# Editing an antibody against a Chromobacteriaceae cell surface protein

A lone histidine sits among the acidic, basic and hydrophobic side chains of a mostly helical site on a cell surface protein from Chromobacteriaceae. The binder facing it is an antibody Fv. All structures and binding outcomes here come from computation, not measurement.

Target sequence: MKYTLIALACLVSLPAAAGNATNPDVKKFVDAADLCEHFLGEIGGPGSAKEQKQLVNKANRYCDVAKRQFKKVDAKYKTDKEVQTILDDYRDELED

Starting design: VH: EVTLKESGPALVKPTQTLTLTCTFSGFSLDKAGVGVGWIRQPPGKALEWLANILSDDMKLYNPSLKNRLTISKDTSKNQVVLTMTNMDPVDTATYYCARLLFMVDDVWGQGTMVTVSS VL: DIQMTQSPSSLSASVGDRVTITCLASEDIYNNLAWYQQKPGKAPKLLIYAADDLESGVPSRFSGSGSGTDYTLTISSLQPEDFATYYCQQYDPPYLTFGGGTKVEIK

Structure prediction before any mutation:
């Protein structure tokens, strides 16, 4: 369910390419968040137990970065409507 | 038995857009961990990564070639397409497509030589 | 952008020699490091992934090591068929980077 929504948000083309026009730290957040979702989606798929452990480790690393960047970007751009709209696509998964 | 083959023009004039097609067999681009990447190599020079497209449609691009590259896939045709705009003689290279398995290029096509000259 | 510095750019060695090729990353790549072999006129071939995992069908004289920013490919006993150019690649997304290559000549 949530993976489908995040994938749809990525396809809306608020995309890493457009992030440069907005702000570099917003682009860094979006890249980490999209990689978090990507590696989470690969867990439980094909591959050996070793490969699955490596995917869990990658997902943890990118998702931890994304959560930290979410907090920083949310606070820094509190009043920026465009940035808040971008963050809203990830809020359910990344806001703690 | 995984195979990939690059196709496209051998000669392109400066400023034109290059379109390359990677046609593959022996794997499905719908499987987790799977993707296709493009790499180029100018004659006598090092490999240079261009772009990756993953099974979930995530796209990654070489930032030094920003806004010149577009990658797409057609899973029903077992094809991946790379478009590169505003070609220049420095873009003369052999272009490879390769299967990605968890970001690693584990099977490569034979490559296709693209010459950019007036 | 992560930059990869591969050294040496070329080397000559005798059959049976131990050969060492290094790659230095400009920042931590978390063992997301592959090694490729390319013979003249051919596409590259994957040797090693995840810094030290040998690809199926690759001879055991090839090995990878390292962590963080420093990575090494070793050929324990050079064979005539190992004449090739070797490339490292970091693949810690969102950007991927090849090293400059090492040409190995056999004397």
């Amino acid at each position: 369910m949530k993976y489908t929504l995040i994938a749809l948000a990525c396809l809306v083309s608020l995309p890493a390419a457009a992030g440069n026009a907005t702000n570099p730290d917003v682009k860094k957040f979006v890249d980490a968040a999209d990689l978090c979702e990507h590696f989470l989606g690969e867990i439980g798929g094909p591959g050996s137990a070793k490969e699955q452990k490596q995917l869990v480790n990658k997902a943890n690393r990118y998702c931890d970065v994304a959560k930290r960047q979410f907090k920083k970007v949310d606070a820094k751009y509190k009043t920026d409507k465009e940035v808040q709209t971008i963050l809203d696509d990830y809020r359910d998964e990344l806001e703690d | 038995e995984v195979t990939l083959k690059e196709s496209g023009p051998a000669l392109v004039k400066p400023t034109q857009t290059l379109t390359l097609t990677c046609t593959f067999s022996g794997f499905s681009l719908d499987k987790a961990g799977v993707g296709v990447g493009w790499i180029r190599q100018p004659p006598g020079k090092a490999l240079e990564w261009l772009a990756n497209i993953l099974s979930d449609d995530m796209k990654l691009y070489n930032p030094s070639l920003k806004n010149r590259l577009t990658i797409s896939k057609d899973t029903s045709k077992n094809q991946v397409v790379l478009t590169m705009t505003n070609m220049d003689p420095v873009d003369t290279a052999t272009y490879y497509c390769a299967r990605l398995l968890f970001m690693v290029d584990d099977v490569w096509g034979q490559g296709t030589m693209v010459t950019v000259s007036s | 952008d992560i930059q990869m510095t591969q050294s040496p750019s070329s080397l000559s060695a005798s059959v049976g020699d131990r050969v060492t090729i290094t790659c230095l990353a400009s920042e931590d790549i978390y063992n997301n490091l592959a090694w490729y072999q390319q013979k003249p006129g051919k596409a590259p071939k994957l040797l090693i992934y995840a810094a030290d995992d040998l690809e199926s069908g690759v001879p055991s004289r090839f090995s990878g090591s390292g962590s963080g920013t420093d990575y090494t490919l070793t050929i324990s006993s050079l064979q005539p068929e190992d004449f090739a150019t070797y490339y490292c690649q970091q693949y810690d997304p969102p950007y991927l980077t090849f090293g400059g290559g090492t040409k190995v000549e056999i004397k």

Antibody residues are marked heavy-chain or light-chain and numbered sequentially along each chain; the residues they contact belong to the target. Each mutant is built from and compared with the parent sequence, the best design so far.

Mutant 1. Problem: Light-chain Y30 rests against target R61, and light-chain D53 forms a salt bridge with K50. What does light-chain Y30G+D53S do? Solution: The prediction is about level. G30 has no steady contact, while S53 hydrogen-bonds to K50. New heavy-chain contacts with P46, G47 and E51 may offset the losses.

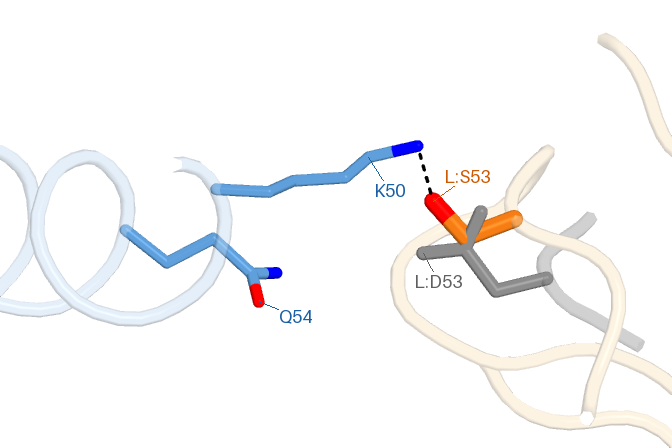
Light-chain D53S near target K50 and Q54, with the old side chain gray, the new one orange and target residues blue. Each close-up shows one of several predicted models, with close polar atoms joined by dashes; the discussion ignores those that don't recur across predictions.

Mutant 2. Problem: Heavy-chain L54 touches target H38, and heavy-chain F102 lies against E42 and L55. How does heavy-chain L54M+F102K fare? Solution: The calculation has no clear preference. M54 still touches H38, and K102 forms a salt bridge with E51, possibly a fair exchange for the aromatic packing.

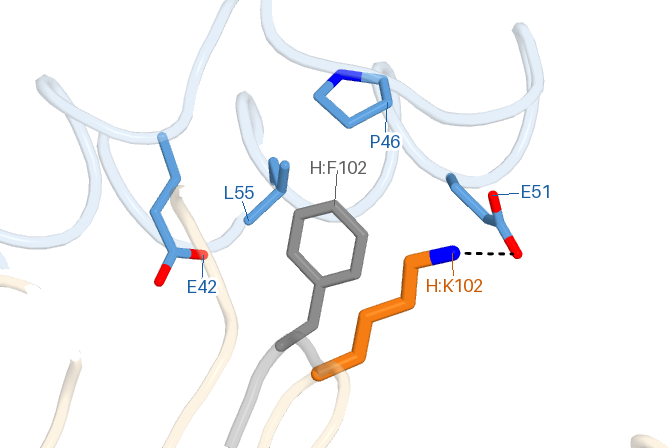
Heavy-chain F102K with target E42, P46, E51 and L55.

Mutant 3. Problem: Heavy-chain A32 touches target E42, heavy-chain V104 has no steady contact, and light-chain D53 pairs with K50. What follows from heavy-chain A32S+V104G with light-chain D53S? Solution: This mutant is a poorer predicted binder. It cannot be placed reliably on the target, so contacts offer no explanation, though glycine might loosen the third heavy-chain loop.

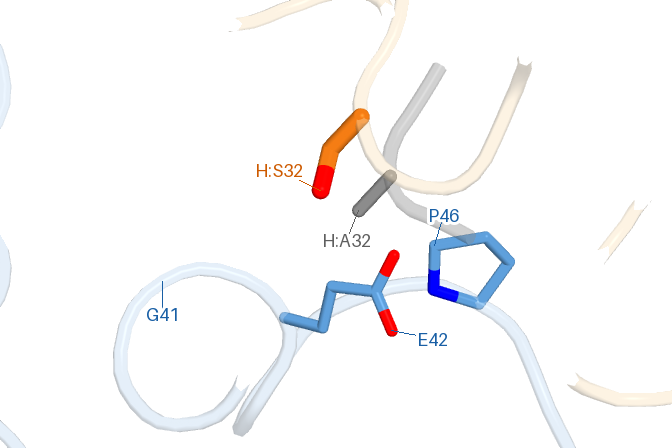
Heavy-chain A32S with target G41, E42 and P46.

Mutant 4. Problem: Light-chain Y30 and P94 lie against target R61 and L35 respectively, and light-chain Y95 hydrogen-bonds to K27. What about light-chain Y30D+P94Y+Y95E? Solution: It comes out behind in the prediction, with its binding position uncertain. Replacing a rigid proline and its aromatic neighbor may disturb the third light-chain loop.

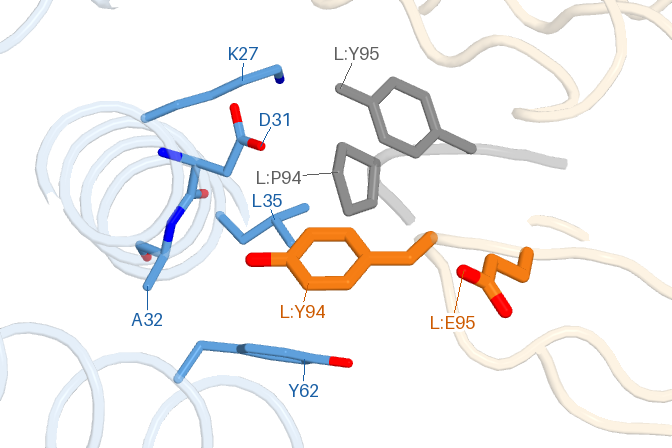
Light-chain P94Y+Y95E with target K27, D31, A32, L35 and Y62.

Mutant 5. Problem: The backbone of heavy-chain G33 hydrogen-bonds to target E42, while light-chain Y95 bonds to K27. How does heavy-chain G33Y with light-chain Y95D compare? Solution: The calculation disfavors it and yields no dependable arrangement. Tyrosine may crowd the approach to E42, or aspartate may sit poorly near target D31.

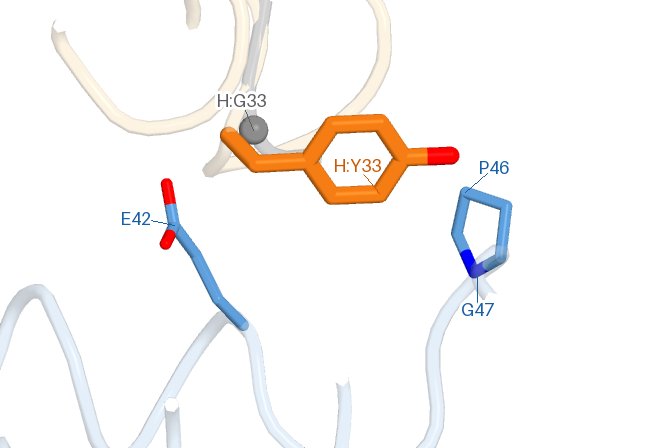
Heavy-chain G33Y, laid onto the parent's pose, with target E42, P46 and G47.

Mutant 6. Problem: Heavy-chain M58 spans target D34, L35 and H38, and heavy-chain F102 touches E42 and L55. What does heavy-chain M58L+F102N do? Solution: It comes out ahead in the prediction and becomes the parent sequence. L58 touches H38, and N102 only grazes E51. These sparser contacts do not explain the gain, and neither edit can take sole credit.

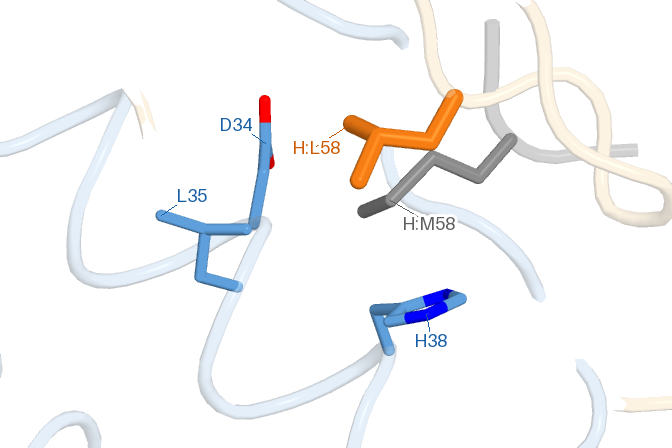
Heavy-chain M58L with target D34, L35 and H38.

Mutant 7. Problem: Light-chain Y30 leans on target R61, while light-chain P93 touches L35, F39 and Y62, its backbone hydrogen-bonding to Y62. Where does light-chain Y30E+P93N land? Solution: It is a better predicted binder, and both edits carry forward. E30 forms a salt bridge with R61, while N93 just brushes Y62. The antibody shifts, gaining hydrogen bonds from heavy-chain N102 to E51, light-chain N32 to Q54 and the light-chain A50 backbone to K50. The benefit may lie in this resettling.

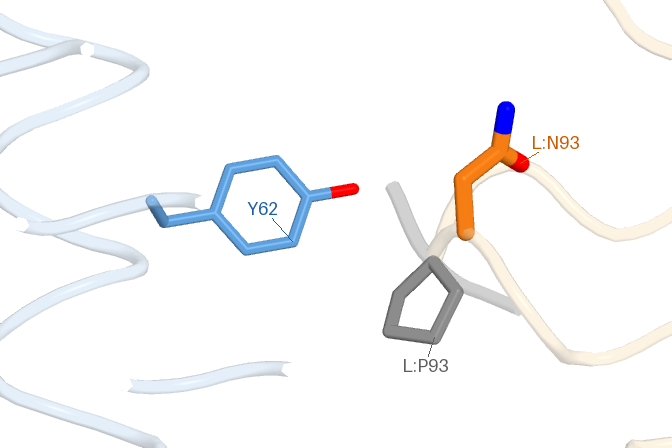
Light-chain P93N beside target Y62, with the old binder laid onto the new pose.

Mutant 8. Problem: Heavy-chain L58 touches target H38, light-chain framework residue Y49 touches E51, and light-chain D92 pairs with R61. What comes of heavy-chain L58Q with light-chain Y49K+D92E? Solution: Predicted binding is about unchanged, so the parent sequence stays. Q58 hydrogen-bonds to H38, K49 pairs with E51, and E92 keeps the salt bridge while bonding to Y62. Lost hydrogen bonds from heavy-chain G33 and D56 may cancel these gains.

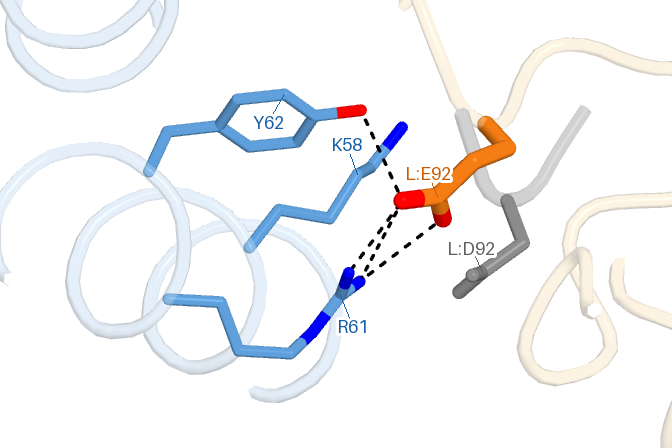
Light-chain D92E with target K58, R61 and Y62.

Mutant 9. Problem: Heavy-chain L101 has no steady contact, heavy-chain N102 hydrogen-bonds to target E51, and light-chain E30 pairs with R61. What happens with heavy-chain L101Y+N102F and light-chain E30Y? Solution: This mutant is expected to be a far stronger binder and becomes the parent sequence. In a shifted pose, Y101 takes over the E51 bond, F102 nestles against E51, Q54, L55 and K58, and Y30 rests on R61. Heavy-chain S55 also bonds to E42. Combining polar contacts with broad aromatic packing plausibly helps, though no edit is isolated.

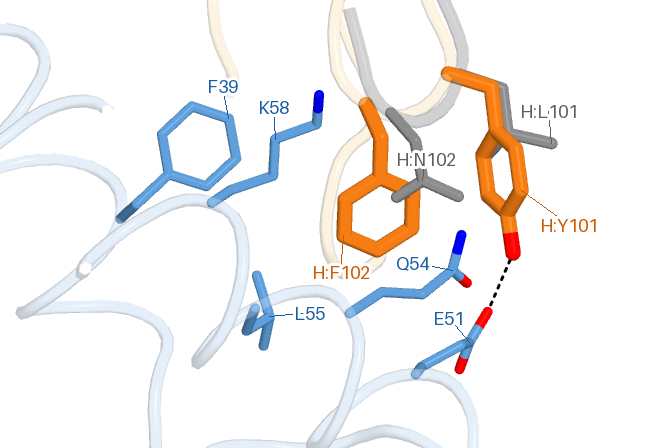
Heavy-chain L101Y+N102F among target F39, E51, Q54, L55 and K58, with the old binder laid onto the new pose.

Mutant 10. Problem: Heavy-chain L60 touches target D31, the light-chain Y91 backbone bonds to Y62, and light-chain D92 pairs with R61. How does heavy-chain L60N with light-chain Y91R+D92N fare? Solution: It falls far behind in the prediction, with no trustworthy placement. Removing an acid and adding arginine near target K58 and R61 may create repulsion.

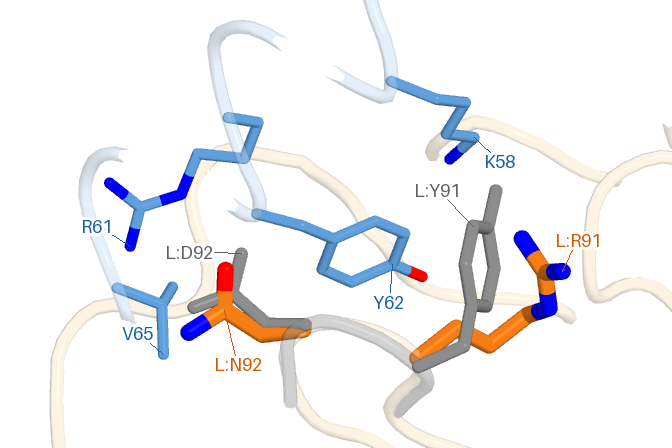
Light-chain Y91R+D92N, laid onto the parent's pose, with target K58, R61, Y62 and V65.

Mutant 11. Problem: Heavy-chain G33 and D56 hydrogen-bond to target E42 and H38 respectively, while heavy-chain F102 touches E51, Q54, L55 and K58. What does heavy-chain G33D+D56N+F102Y do? Solution: The calculation strongly disfavors it. D33 scarcely reaches E42 and L55, N56 keeps the H38 bond, and Y102 lies against F39 and L55. Heavy-chain positions 33 and 55 both lose their E42 bonds, a likely contributor.

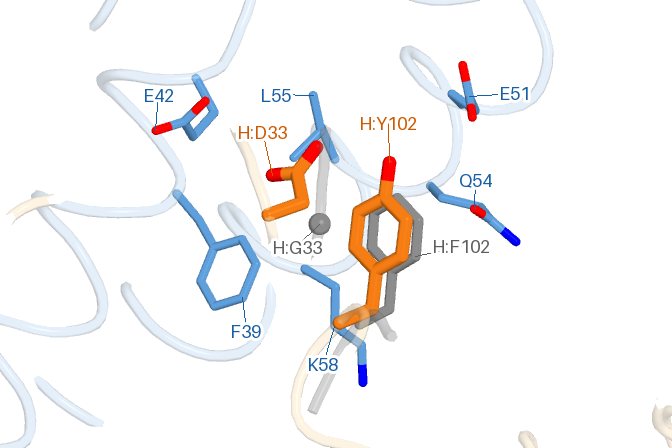
Heavy-chain G33D+F102Y with target F39, E42, E51, Q54, L55 and K58.

Mutant 12. Problem: Heavy-chain A32 touches target L55, and heavy-chain D56 bonds to H38. What is the effect of heavy-chain A32S+D56N? Solution: The result is a far poorer predicted binder whose position is unresolved. Serine may suit the hydrophobic L55 less well, and aspartate's charge may matter beside the histidine.

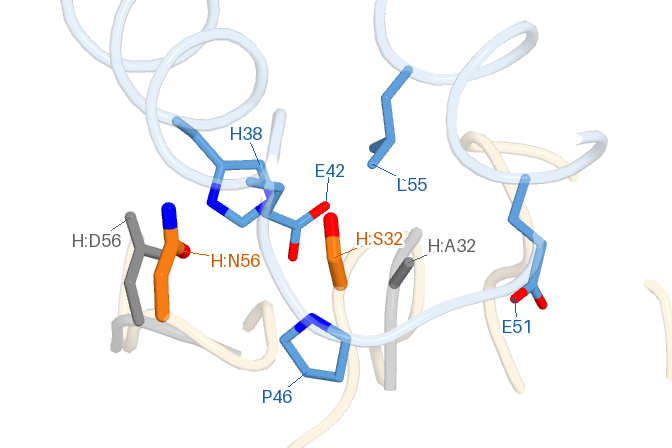
Heavy-chain A32S+D56N, laid onto the parent's pose, with target H38, E42, P46, E51 and L55.

Mutant 13. Problem: Heavy-chain G33 bonds to target E42, and heavy-chain L58 now covers D34, L35 and H38. How does heavy-chain G33H+L58K compare? Solution: Weaker binding is expected. K58 gains a salt bridge with E37 but leaves L35, while H33 only skims F39, E51 and L55. Losing the E42 bond, and the E51 contacts of heavy-chain Y101 and F102, probably outweighs the new charge pair.

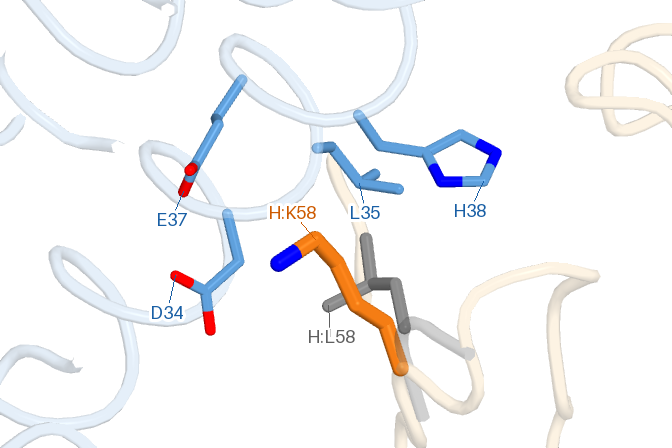
Heavy-chain L58K with target D34, L35, E37 and H38.

Mutant 14. Problem: With heavy-chain G33 bonded to target E42 and light-chain D92 paired with R61, what do heavy-chain G33Y and light-chain D92E bring? Solution: The mutant comes out behind in the prediction. Y33 touches E51 and L55, and the longer E92 bridges to both R61 and R68. Yet heavy-chain positions 33 and 55 lose their E42 bonds, suggesting that a side chain at 33 displaces the loops.

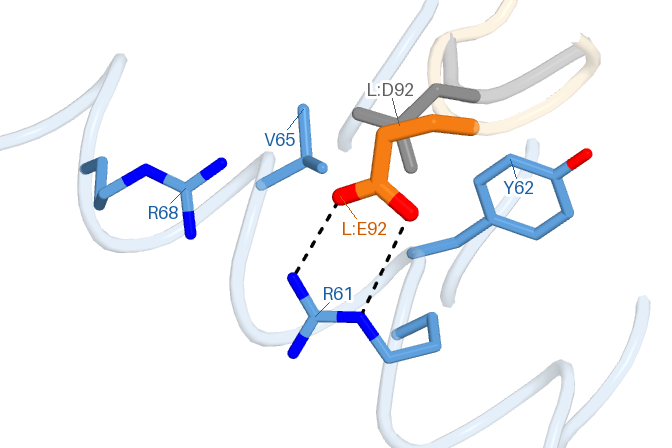
Light-chain D92E with target R61, Y62, V65 and R68.

Mutant 15. Problem: Light-chain N32 hydrogen-bonds to target K58, and the light-chain Y91 backbone bonds to Y62. What about light-chain N32Y+Y91A? Solution: It is disfavored by the calculation. Y32 lies against K58 and R61, while the A91 backbone bonds to K58 and Y62. The contacts give no clear cause, though the ring at 91 may have supported neighboring loops.

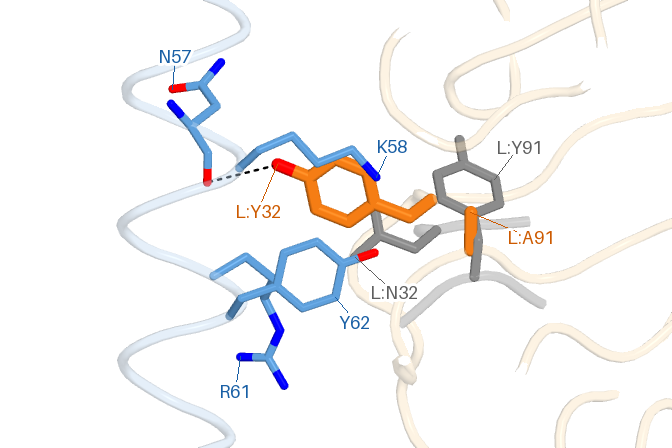
Light-chain N32Y+Y91A with target N57, K58, R61 and Y62.

Mutant 16. Problem: Heavy-chain L60 touches target D31, and heavy-chain F102 sits against E51, Q54, L55 and K58. Where does heavy-chain L60Y+F102N land? Solution: It is expected to be a much weaker binder. Y60 touches L35, N102 makes only glancing contacts, and heavy-chain G33 and S55 lose their E42 bonds. Since F102N is part of the favored mutant 6, either the ring matters more in this pose or L60Y is costly.

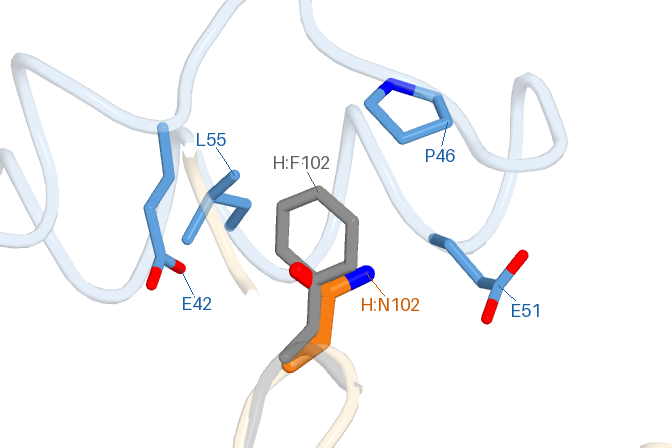
Heavy-chain F102N near target E42, P46, E51 and L55, with the old binder laid onto the new pose.

Mutant 17. Problem: Heavy-chain K31 grazes target E42, heavy-chain G33 bonds to it, and heavy-chain D56 bonds to H38. What follows from heavy-chain K31T+G33E+D56N? Solution: It is a poorer predicted binder. T31 and N56 keep similar contacts, but E33 puts a negative charge beside E42. Repulsion may explain why heavy-chain S55 and Y101 also lose their hydrogen bonds.

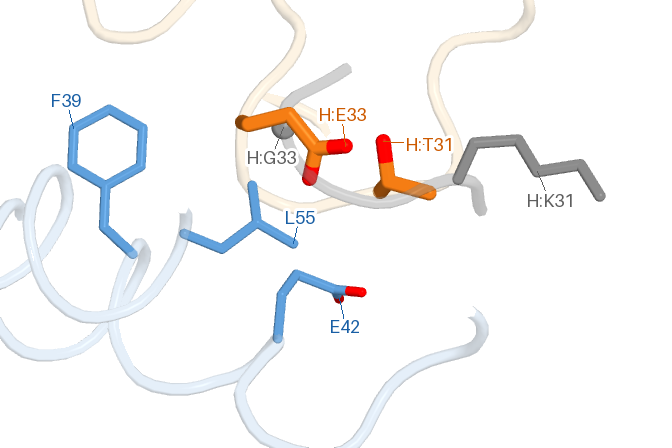
Heavy-chain K31T+G33E with target F39, E42 and L55.

Mutant 18. Problem: Heavy-chain D56 bonds to target H38, and light-chain D92 pairs with R61. How does heavy-chain D56S with light-chain D92W fare? Solution: The prediction puts it far behind. S56 retains the H38 bond, while W92 trades the salt bridge for packing against R61 and V65. One or both negative charges probably matter.

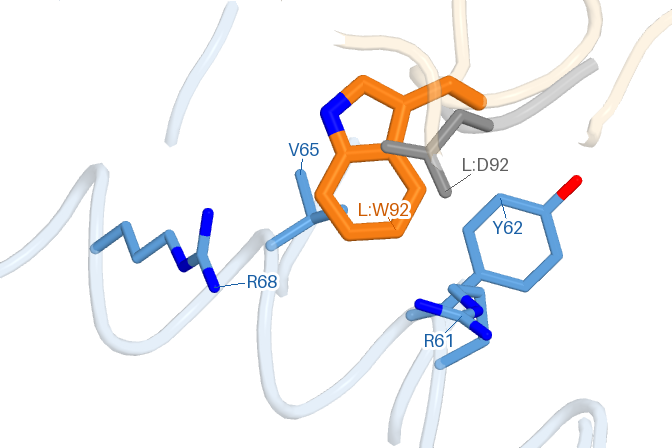
Light-chain D92W with target R61, Y62, V65 and R68.

The best design overall is mutant 9, a far better predicted binder than the start, with a confidently modelled interface. It carries heavy-chain M58L+L101Y and light-chain P93N, with heavy-chain F102 and light-chain Y30 back as they began.

Final sequence: VH: EVTLKESGPALVKPTQTLTLTCTFSGFSLDKAGVGVGWIRQPPGKALEWLANILSDDLKLYNPSLKNRLTISKDTSKNQVVLTMTNMDPVDTATYYCARLYFMVDDVWGQGTMVTVSS VL: DIQMTQSPSSLSASVGDRVTITCLASEDIYNNLAWYQQKPGKAPKLLIYAADDLESGVPSRFSGSGSGTDYTLTISSLQPEDFATYYCQQYDNPYLTFGGGTKVEIK

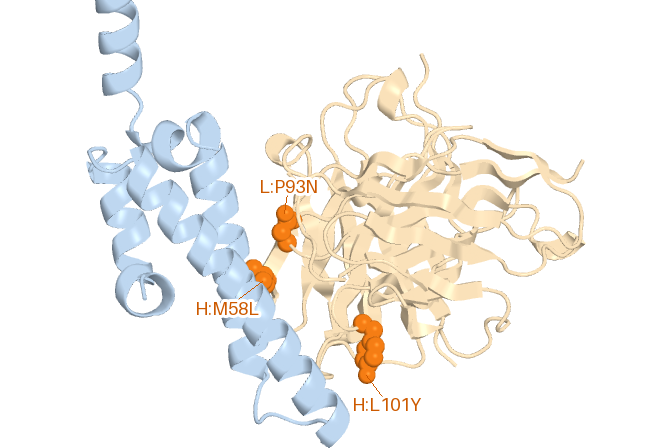
The final complex, with the target pale blue, the binder pale orange and side chains that differ from the start as orange spheres.

What does this target want from a binder? Edits always come in groups here, so preferences at single positions are inferences. The predictions favor an aromatic pair in the third heavy-chain loop, with Y101 hydrogen-bonding to target E51 and F102 lying against the helix around L55. Beside them, hydrophobic heavy-chain M103 covers L35, F39 and Y62. Target H38 is met by heavy-chain leucines at 54 and 58 and an aspartate at 56, while E42 takes hydrogen bonds from small residues, heavy-chain G33 and S55.

On the light-chain side, the predictions favor an acid at 92 facing target R61. Polar N32 bonds to K58, and P94 and Y95 cover the region around D31. Light-chain position 30 appears more tolerant.

Every mutant that adds a side chain at heavy-chain 33 is disfavored. So is every one that removes the charge at heavy-chain 56 or light-chain 92, puts serine at heavy-chain 32, or makes light-chain 95 acidic. An extra salt bridge brings no predicted gain when the hydrogen bond from heavy-chain G33 to E42 is lost along the way.